The binder, a nanobody, covers a mostly helical surface of an HPF/RaiA family ribosome-associated protein from Variovorax. Every structure and ranking here is a prediction, with no measured affinity behind it.

Target sequence: MEIHINTGNGMENKTTLETWADSEIRRTLGRFSDDVHRIEVHLSDENSGKGGADDKRCVIEAHVTQLPAVAVTHQASSVDEAFRGAESKARRALDSLLGKHKEHRDHTSIRTQPEVLED

Starting nanobody: QVQLVESGGGLVQAGGSLRLSCAASGSVSSIGGMGWYRQAPGKQRDFLAVILDTGSTGYADSVKGRFTISRDNAKNTAYLQMNSLKVEDTAVYYCAAIRRGSPYPGYWGQGTQVTVSS

Here is the predicted structure of the unmutated complex.
Amino acid sequence: MEIHINTGNGMENKTTLETWADSEIRRTLGRFSDDVHRIEVHLSDENSGKGGADDKRCVIEAHVTQLPAVAVTHQASSVDEAFRGAESKARRALDSLLGKHKEHRDHTSIRTQPEVLED
Amino acid sequence: QVQLVESGGGLVQAGGSLRLSCAASGSVSSIGGMGWYRQAPGKQRDFLAVILDTGSTGYADSVKGRFTISRDNAKNTAYLQMNSLKVEDTAVYYCAAIRRGSPYPGYWGQGTQVTVSS
């Protein structure tokens, strides 16, 4: 599973933020690595140089093998909150998508029971 | 509360090597990562390297290939191996600790001087 972290212009401490975000994605979404071949994270400041609440944005795109990609967005007043919100959304979306897919695949790929299993 | 104590600074000739150490004490279970920064006189404090409790590392472009961050979890100590040192590496080097669950430094050491002579 490849992880690409992109920080927009105006973001501070980019290397530390990118290293932290990569590590967090591996910790929380790494269990999907059999099915997800690439995760892209985009972190940005939507109101660069202007005042406003919830000016940090995180987009997570998960590219799933032989399934539609998952894309989620979250905005918050801090980078870590924007990331946490998007991460939670991505986890739930992947659980739903791959949970249904895994149940169907597991049902049809059980090799120790020659009987046909009902869906 | 976390206390950080840097050591290993000093005078070194250009082209030489030096290893910095940063020992953490206090509430060490709250640490999610450790990093190294430096500040030359009249300059802003610059990021150099970070290592997270997961083992993930990140480096500033200016030191990639010359500096290596590592840690010993049993000693709660982070290290910065600095090779191929240049006069422009002369600065006060600071250790930082990152709180678990945050991307930002929460604690700072007092710094150790590194001086690279030509």

Numbering is sequential along each chain, not by an antibody scheme. The starting binder's framework and CDR2 meet the target helix carrying T15, T19 and S23, while CDR3 spans target L17, W20, D80 and R84. All mutations are in the binder. Each variant is built on and compared with the template, the best design so far.

## Variant 1

In CDR2, L52 packs against target T19; in CDR3, P103 rests on target L17, W20 and D80. What do L52R and P103R do?

Result: The variant ranks far worse, with no reliable pose. Long, charged arginines probably suit these largely nonpolar contacts poorly.

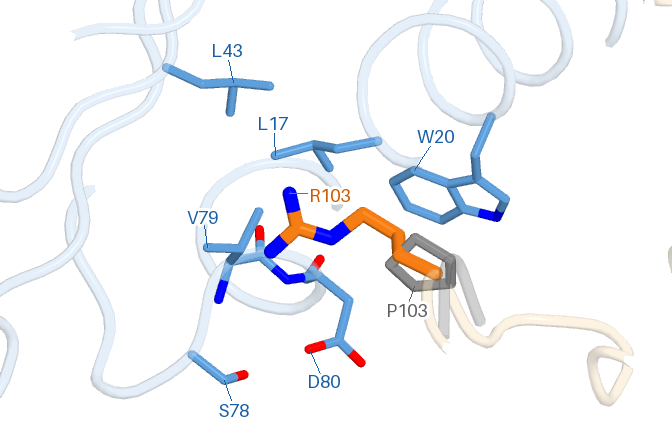
P103R, overlaid on the earlier pose near target L17, W20 and D80, with the old side chain gray, the new one orange and target residues blue. Throughout, dashed lines are the polar contacts of just the one model drawn; the discussion ignores those that don't recur across predictions.

## Variant 2

L52 lies on target T19, and the backbone of S102 in CDR3 hydrogen-bonds to target W20. How do L52P and S102R fare?

Result: They rank worse, and the binder's placement is uncertain. Proline may distort CDR2, though the arginine could also be responsible.

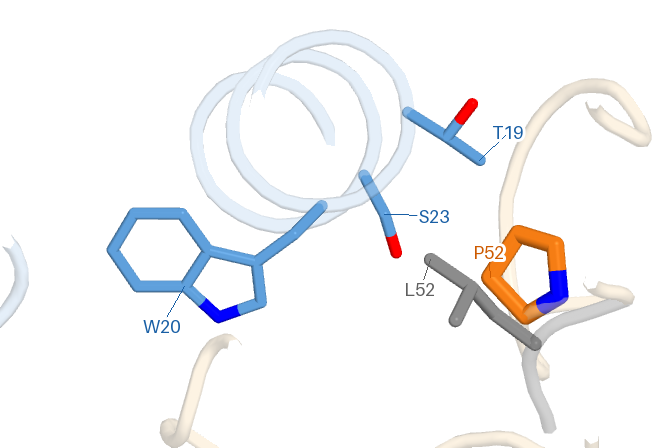
L52P beside target T19, W20 and S23.

## Variant 3

L52 packs on target T19, which T57 in CDR2 only grazes. What follows from L52V and T57S?

Result: The pair ranks worse and yields no dependable pose. Both side chains shrink, which may leave T19 poorly covered.

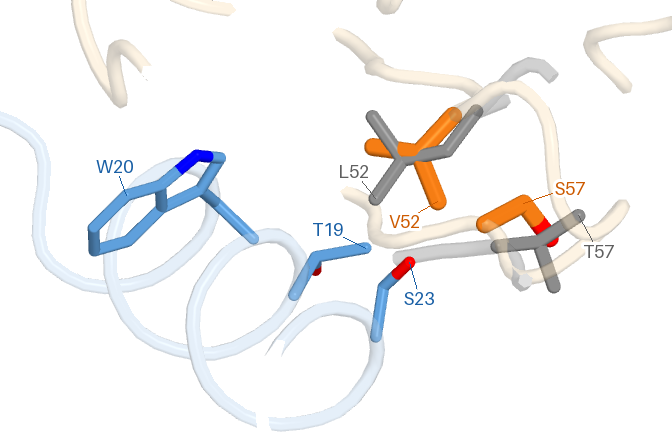
L52V and T57S near target T19, W20 and S23.

## Variant 4

T57 skims target T19, while S102 bonds through its backbone to target W20. How do T57I and S102F compare?

Result: This variant ranks better and becomes the template. I57 still only skims T19, while F102 packs on target D80 in place of the W20 bond. The ring's broader surface plausibly helps, although neither mutation is tested alone.

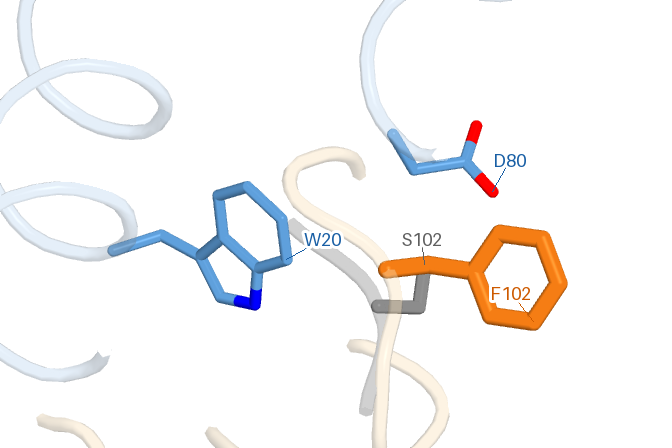
S102F beside target W20 and D80.

## Variant 5

L52 now packs on target T19 and W20, and F102 on target D80. What happens with L52V and F102R?

Result: The design ranks far worse, without a trustworthy pose. Arginine could in principle pair with D80, but that prospect apparently does not offset losing the ring and shortening the leucine.

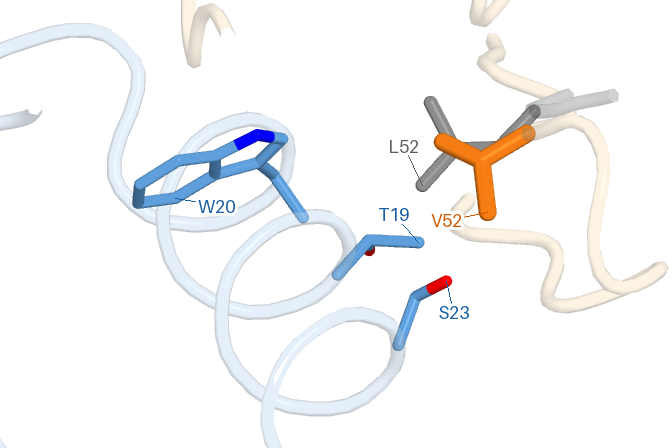
L52V near target T19, W20 and S23.

## Variant 6

In CDR2, T54 hydrogen-bonds to target S23, and G58 lightly touches target T15 and T19. What is the effect of T54K and G58M?

Result: No convincing pose emerges, and the variant ranks far worse. Methionine may not fit where glycine lies against the helix, and lysine may be too long for the S23 bond.

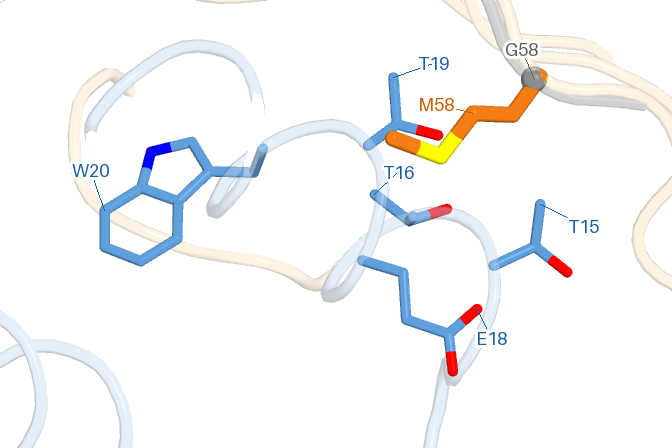
G58M, overlaid on the earlier pose near target T15, T16 and T19.

## Variant 7

V50 in CDR2 packs on target T16 and T19, and Y59 brushes target T15. Where do V50T and Y59R rank?

Result: They rank worse. T50 keeps T19 but no longer packs on T16, while R59 still brushes T15. Swapping a methyl for a hydroxyl probably costs useful nonpolar contact.

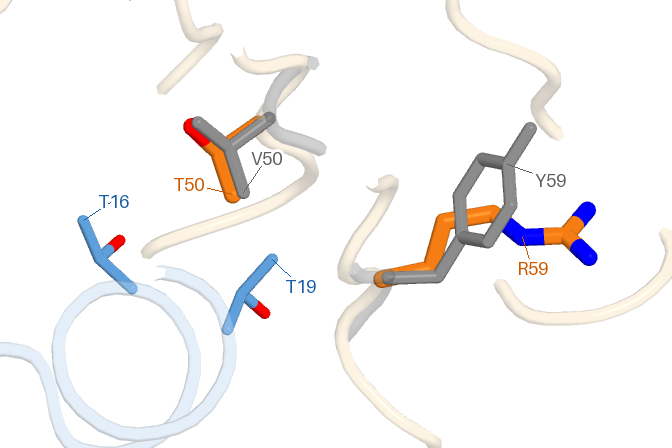
V50T and Y59R with target T16 and T19.

## Variant 8

S56 in CDR2 grazes target T19 and S23, and Y104 in CDR3 hydrogen-bonds to target D80. How does the binder take S56I and Y104E?

Result: It ranks far worse, and its pose is unresolved. Glutamate would likely be repelled by D80, and isoleucine offers no side-chain hydrogen bond to S23.

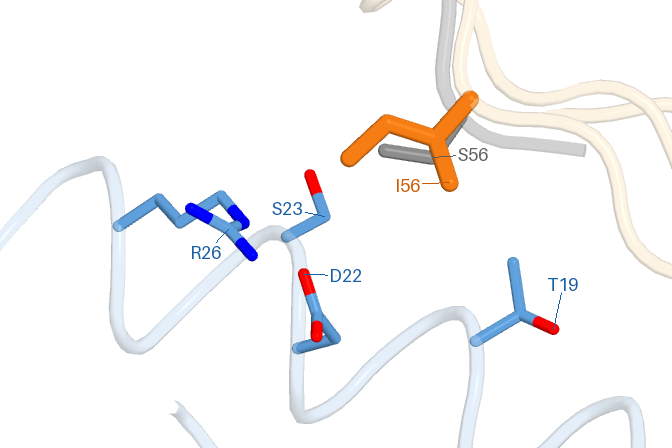
S56I near target T19, D22, S23 and R26.

## Variant 9

L52 sits against target T19 and W20, with I57 just reaching T19. What comes of L52I and I57V?

Result: The variant ranks worse, although I52 packs on T19, W20 and also target S23, and V57 still just reaches T19. The contacts do not explain the drop.

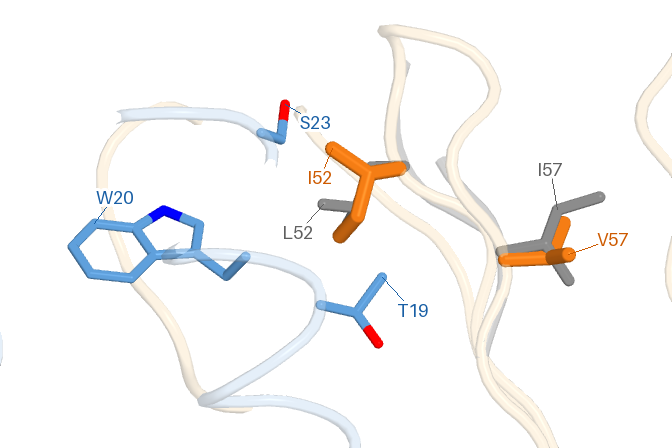
L52I and I57V beside target T19, W20 and S23.

## Variant 10

Y59 makes slight contact with target T15, as does I98 in CDR3 with target T16. What do Y59Q and I98L bring?

Result: The design ranks better, so both mutations join the template. Each new residue touches the same partner just as lightly, leaving the gain unexplained.

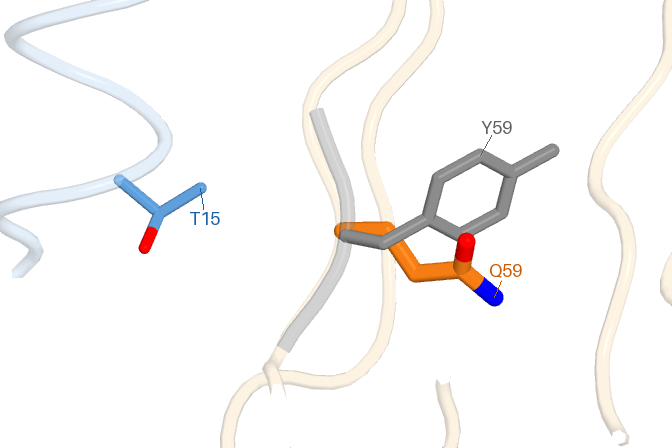
Y59Q near target T15.

## Variant 11

T54 bonds to target S23, and F102 lies against target D80. How do T54G and F102S perform?

Result: This pair ranks worse. G54 has no stable target contact, S102 only grazes target W20, and binder Y104 loses its bond to D80. The smaller residues seem to loosen both loops' hold.

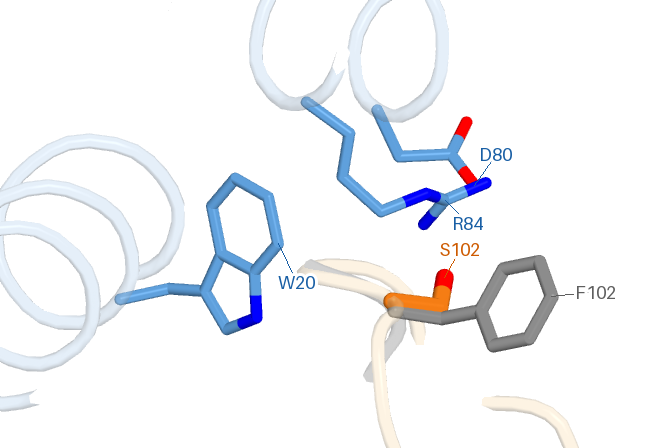
F102S near target W20, D80 and R84.

## Variant 12

T54 hydrogen-bonds to target S23, while S56 is in faint contact with target T19 and S23. What changes with T54D and S56N?

Result: The variant ranks better and is the new template. D54 keeps the S23 bond. N56 packs on T19 and hydrogen-bonds to its backbone and to target D22 and S23, probably because an amide can both donate and accept. This network appears to outweigh the loss of binder G101's backbone bond to target R84.

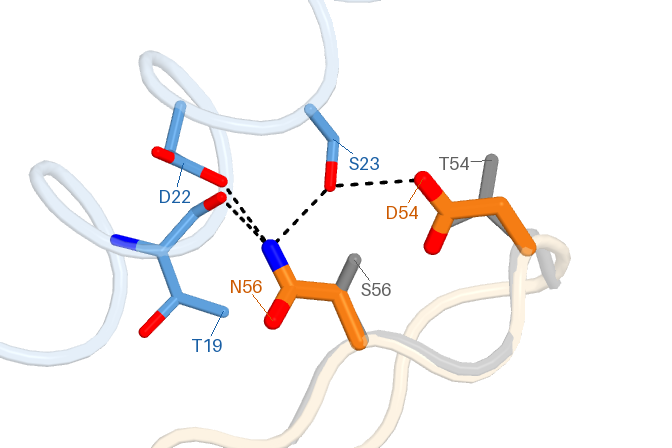
S56N and T54D with target T19, D22 and S23.

## Variant 13

V50 rests on target T16 and T19, and G58 skims target T15 and T19. What do V50I and G58P yield?

Result: They rank far worse, with no credible placement. Added bulk may crowd the helix, and proline restricts a backbone that glycine leaves flexible.

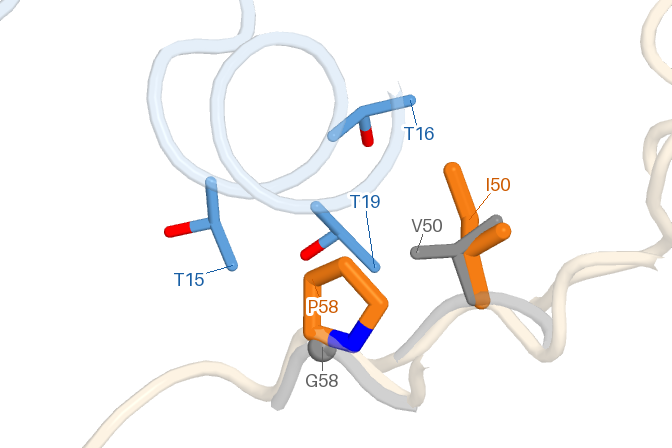
V50I and G58P, overlaid on the earlier pose near target T15, T16 and T19.

## Variant 14

N56 bonds to target T19, D22 and S23, and P103 packs on target L17 and W20. How do N56R and P103V compare?

Result: The pose becomes uncertain and the design ranks far worse. Arginine probably overshoots the compact polar site, while valine may not preserve the loop shape that proline sets.

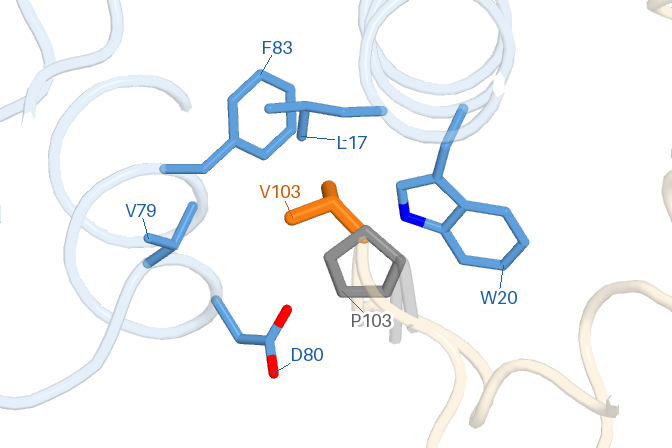
P103V near target L17, W20, V79 and D80.

## Variant 15

L98 brushes target T16, while Y104 packs on target V79 and bonds to D80. What is the outcome of L98T and Y104N?

Result: It ranks worse, even though binder G101 regains its bond to target R84. T98 makes no lasting contact, and N104 only grazes target N13. Asparagine is likely too short to stand in for tyrosine.

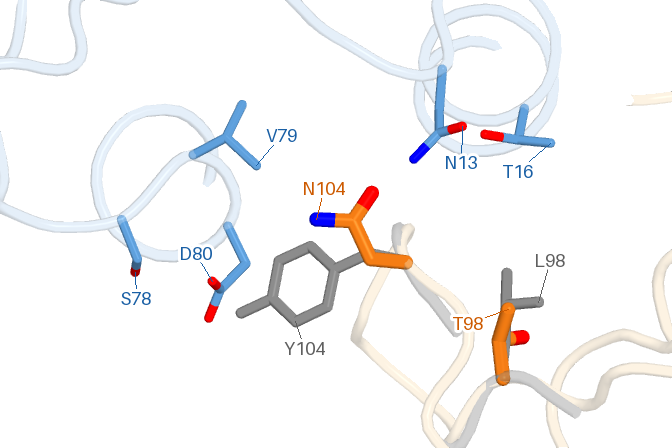
Y104N and L98T near target N13, T16, V79 and D80.

## Variant 16

L52 covers target T19 and W20, and Y104 engages target V79 and D80. How do L52S and Y104W fare?

Result: The variant ranks far worse and lacks a reliable pose. Serine presumably gives up leucine's packing, while tryptophan is bulkier than tyrosine and lacks its hydroxyl.

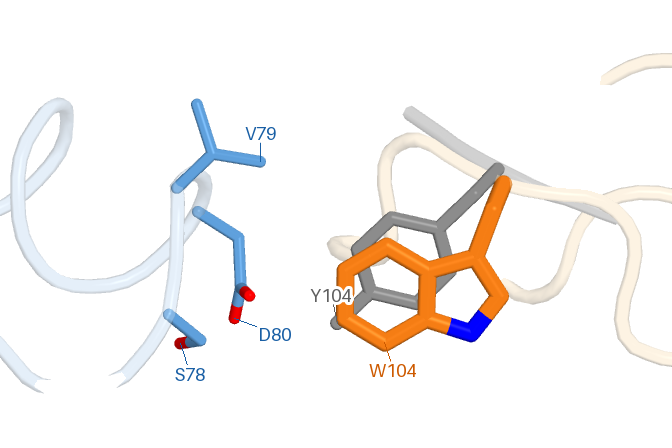
Y104W, overlaid on the earlier pose near target S78, V79 and D80.

## Variant 17

D54 hydrogen-bonds to target S23, and I57 lightly touches target T19. What follows when D54T and I57T restore the original threonines?

Result: The design ranks worse. Both positions keep their contacts, but binder N56 loses its packing and backbone bond at T19 and its bond to target D22. D54, I57 or both may help position the asparagine.

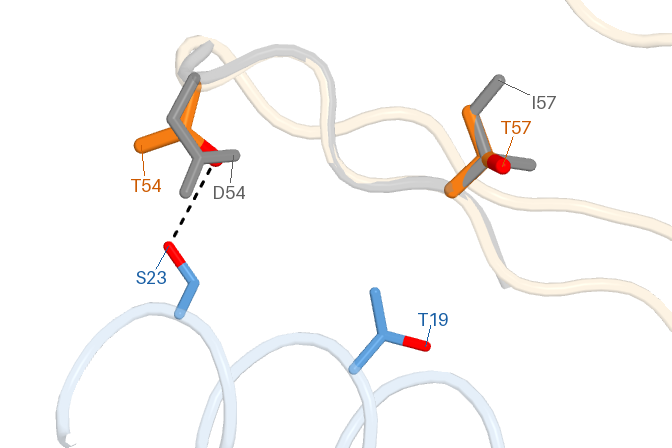
D54T and I57T beside target T19 and S23.

## Variant 18

N56 bonds to target T19, D22 and S23, while Y104 packs on target V79 and bonds to D80. What do N56S and Y104F do?

Result: Together they rank worse. S56 only skims T19 and S23, and F104 packs on target N13 and V79 without bonding to D80. Binder G101 recovers its bond to target R84, apparently too little compensation for the lost hydrogen bonds.

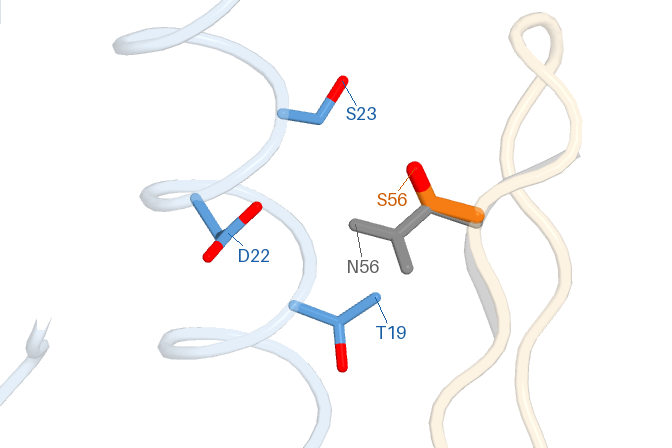
N56S near target T19, D22 and S23.

## Variant 19

D54 bonds to target S23, and L98 just reaches target T16. Where do D54E and L98F rank?

Result: They rank far worse. E54 still bonds to S23. F98 and binder F47 now pack on T16, and the backbones of binder P103 and G101 bond to target T16 and R84, respectively. However, binder L52 no longer packs on target W20, and N56 loses its packing and backbone bond at target T19. The larger side chains may shift the binder away from more valuable contacts.

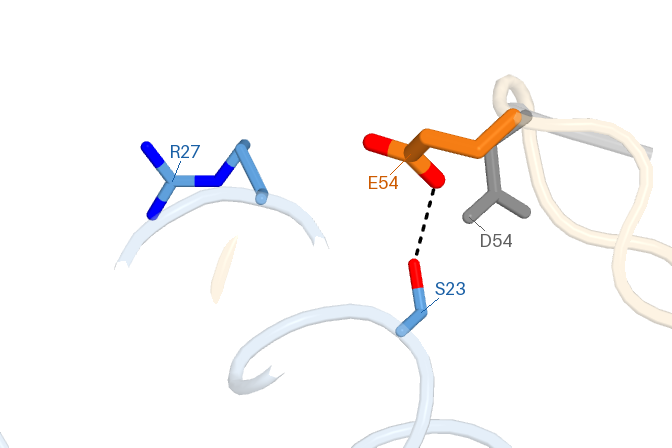
D54E near target S23 and R27.

## The final design

The best design is variant 12, which ranks far better than the start and has a confidently predicted interface. It carries T54D, S56N, T57I, Y59Q, I98L and S102F.

Final nanobody: QVQLVESGGGLVQAGGSLRLSCAASGSVSSIGGMGWYRQAPGKQRDFLAVILDDGNIGQADSVKGRFTISRDNAKNTAYLQMNSLKVEDTAVYYCAALRRGFPYPGYWGQGTQVTVSS

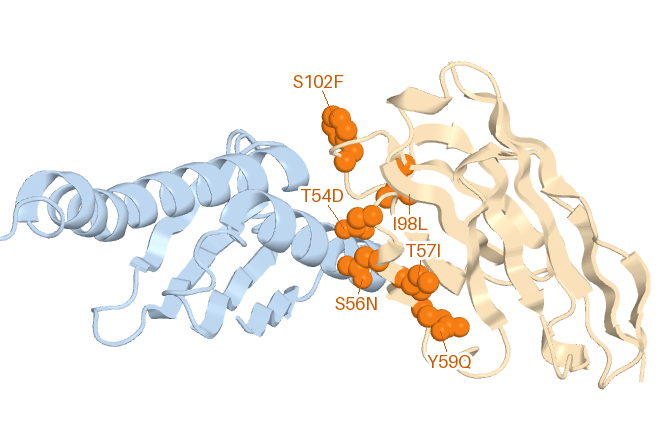
The whole final complex, with the target pale blue, the binder pale orange and side chains that differ from the start as orange spheres.

## What this target wants

Because mutations come in pairs, each preference is an inference. Along the target helix, the predictions favor nonpolar packing: binder F47 on T15, V50 on T16 and T19, and L52 on T19 and W20. Every variant replacing L52 ranks worse. Around target D22 and S23 they favor short polar side chains, with binder N56 bonding to both and D54 to S23.

In CDR3, the predictions favor phenylalanine at 102 against target D80, proline at 103 against target L17 and W20, and tyrosine at 104, whose ring covers target V79 while it hydrogen-bonds to D80. Binder I57, Q59 and L98 are retained but touch the target only lightly.

The predictions disfavor long charged residues at these contact positions, bulk or proline in place of binder G58, and an acid facing target D80. They also weigh against gaining contacts at target T16 or R84 at the expense of those around T19 and W20.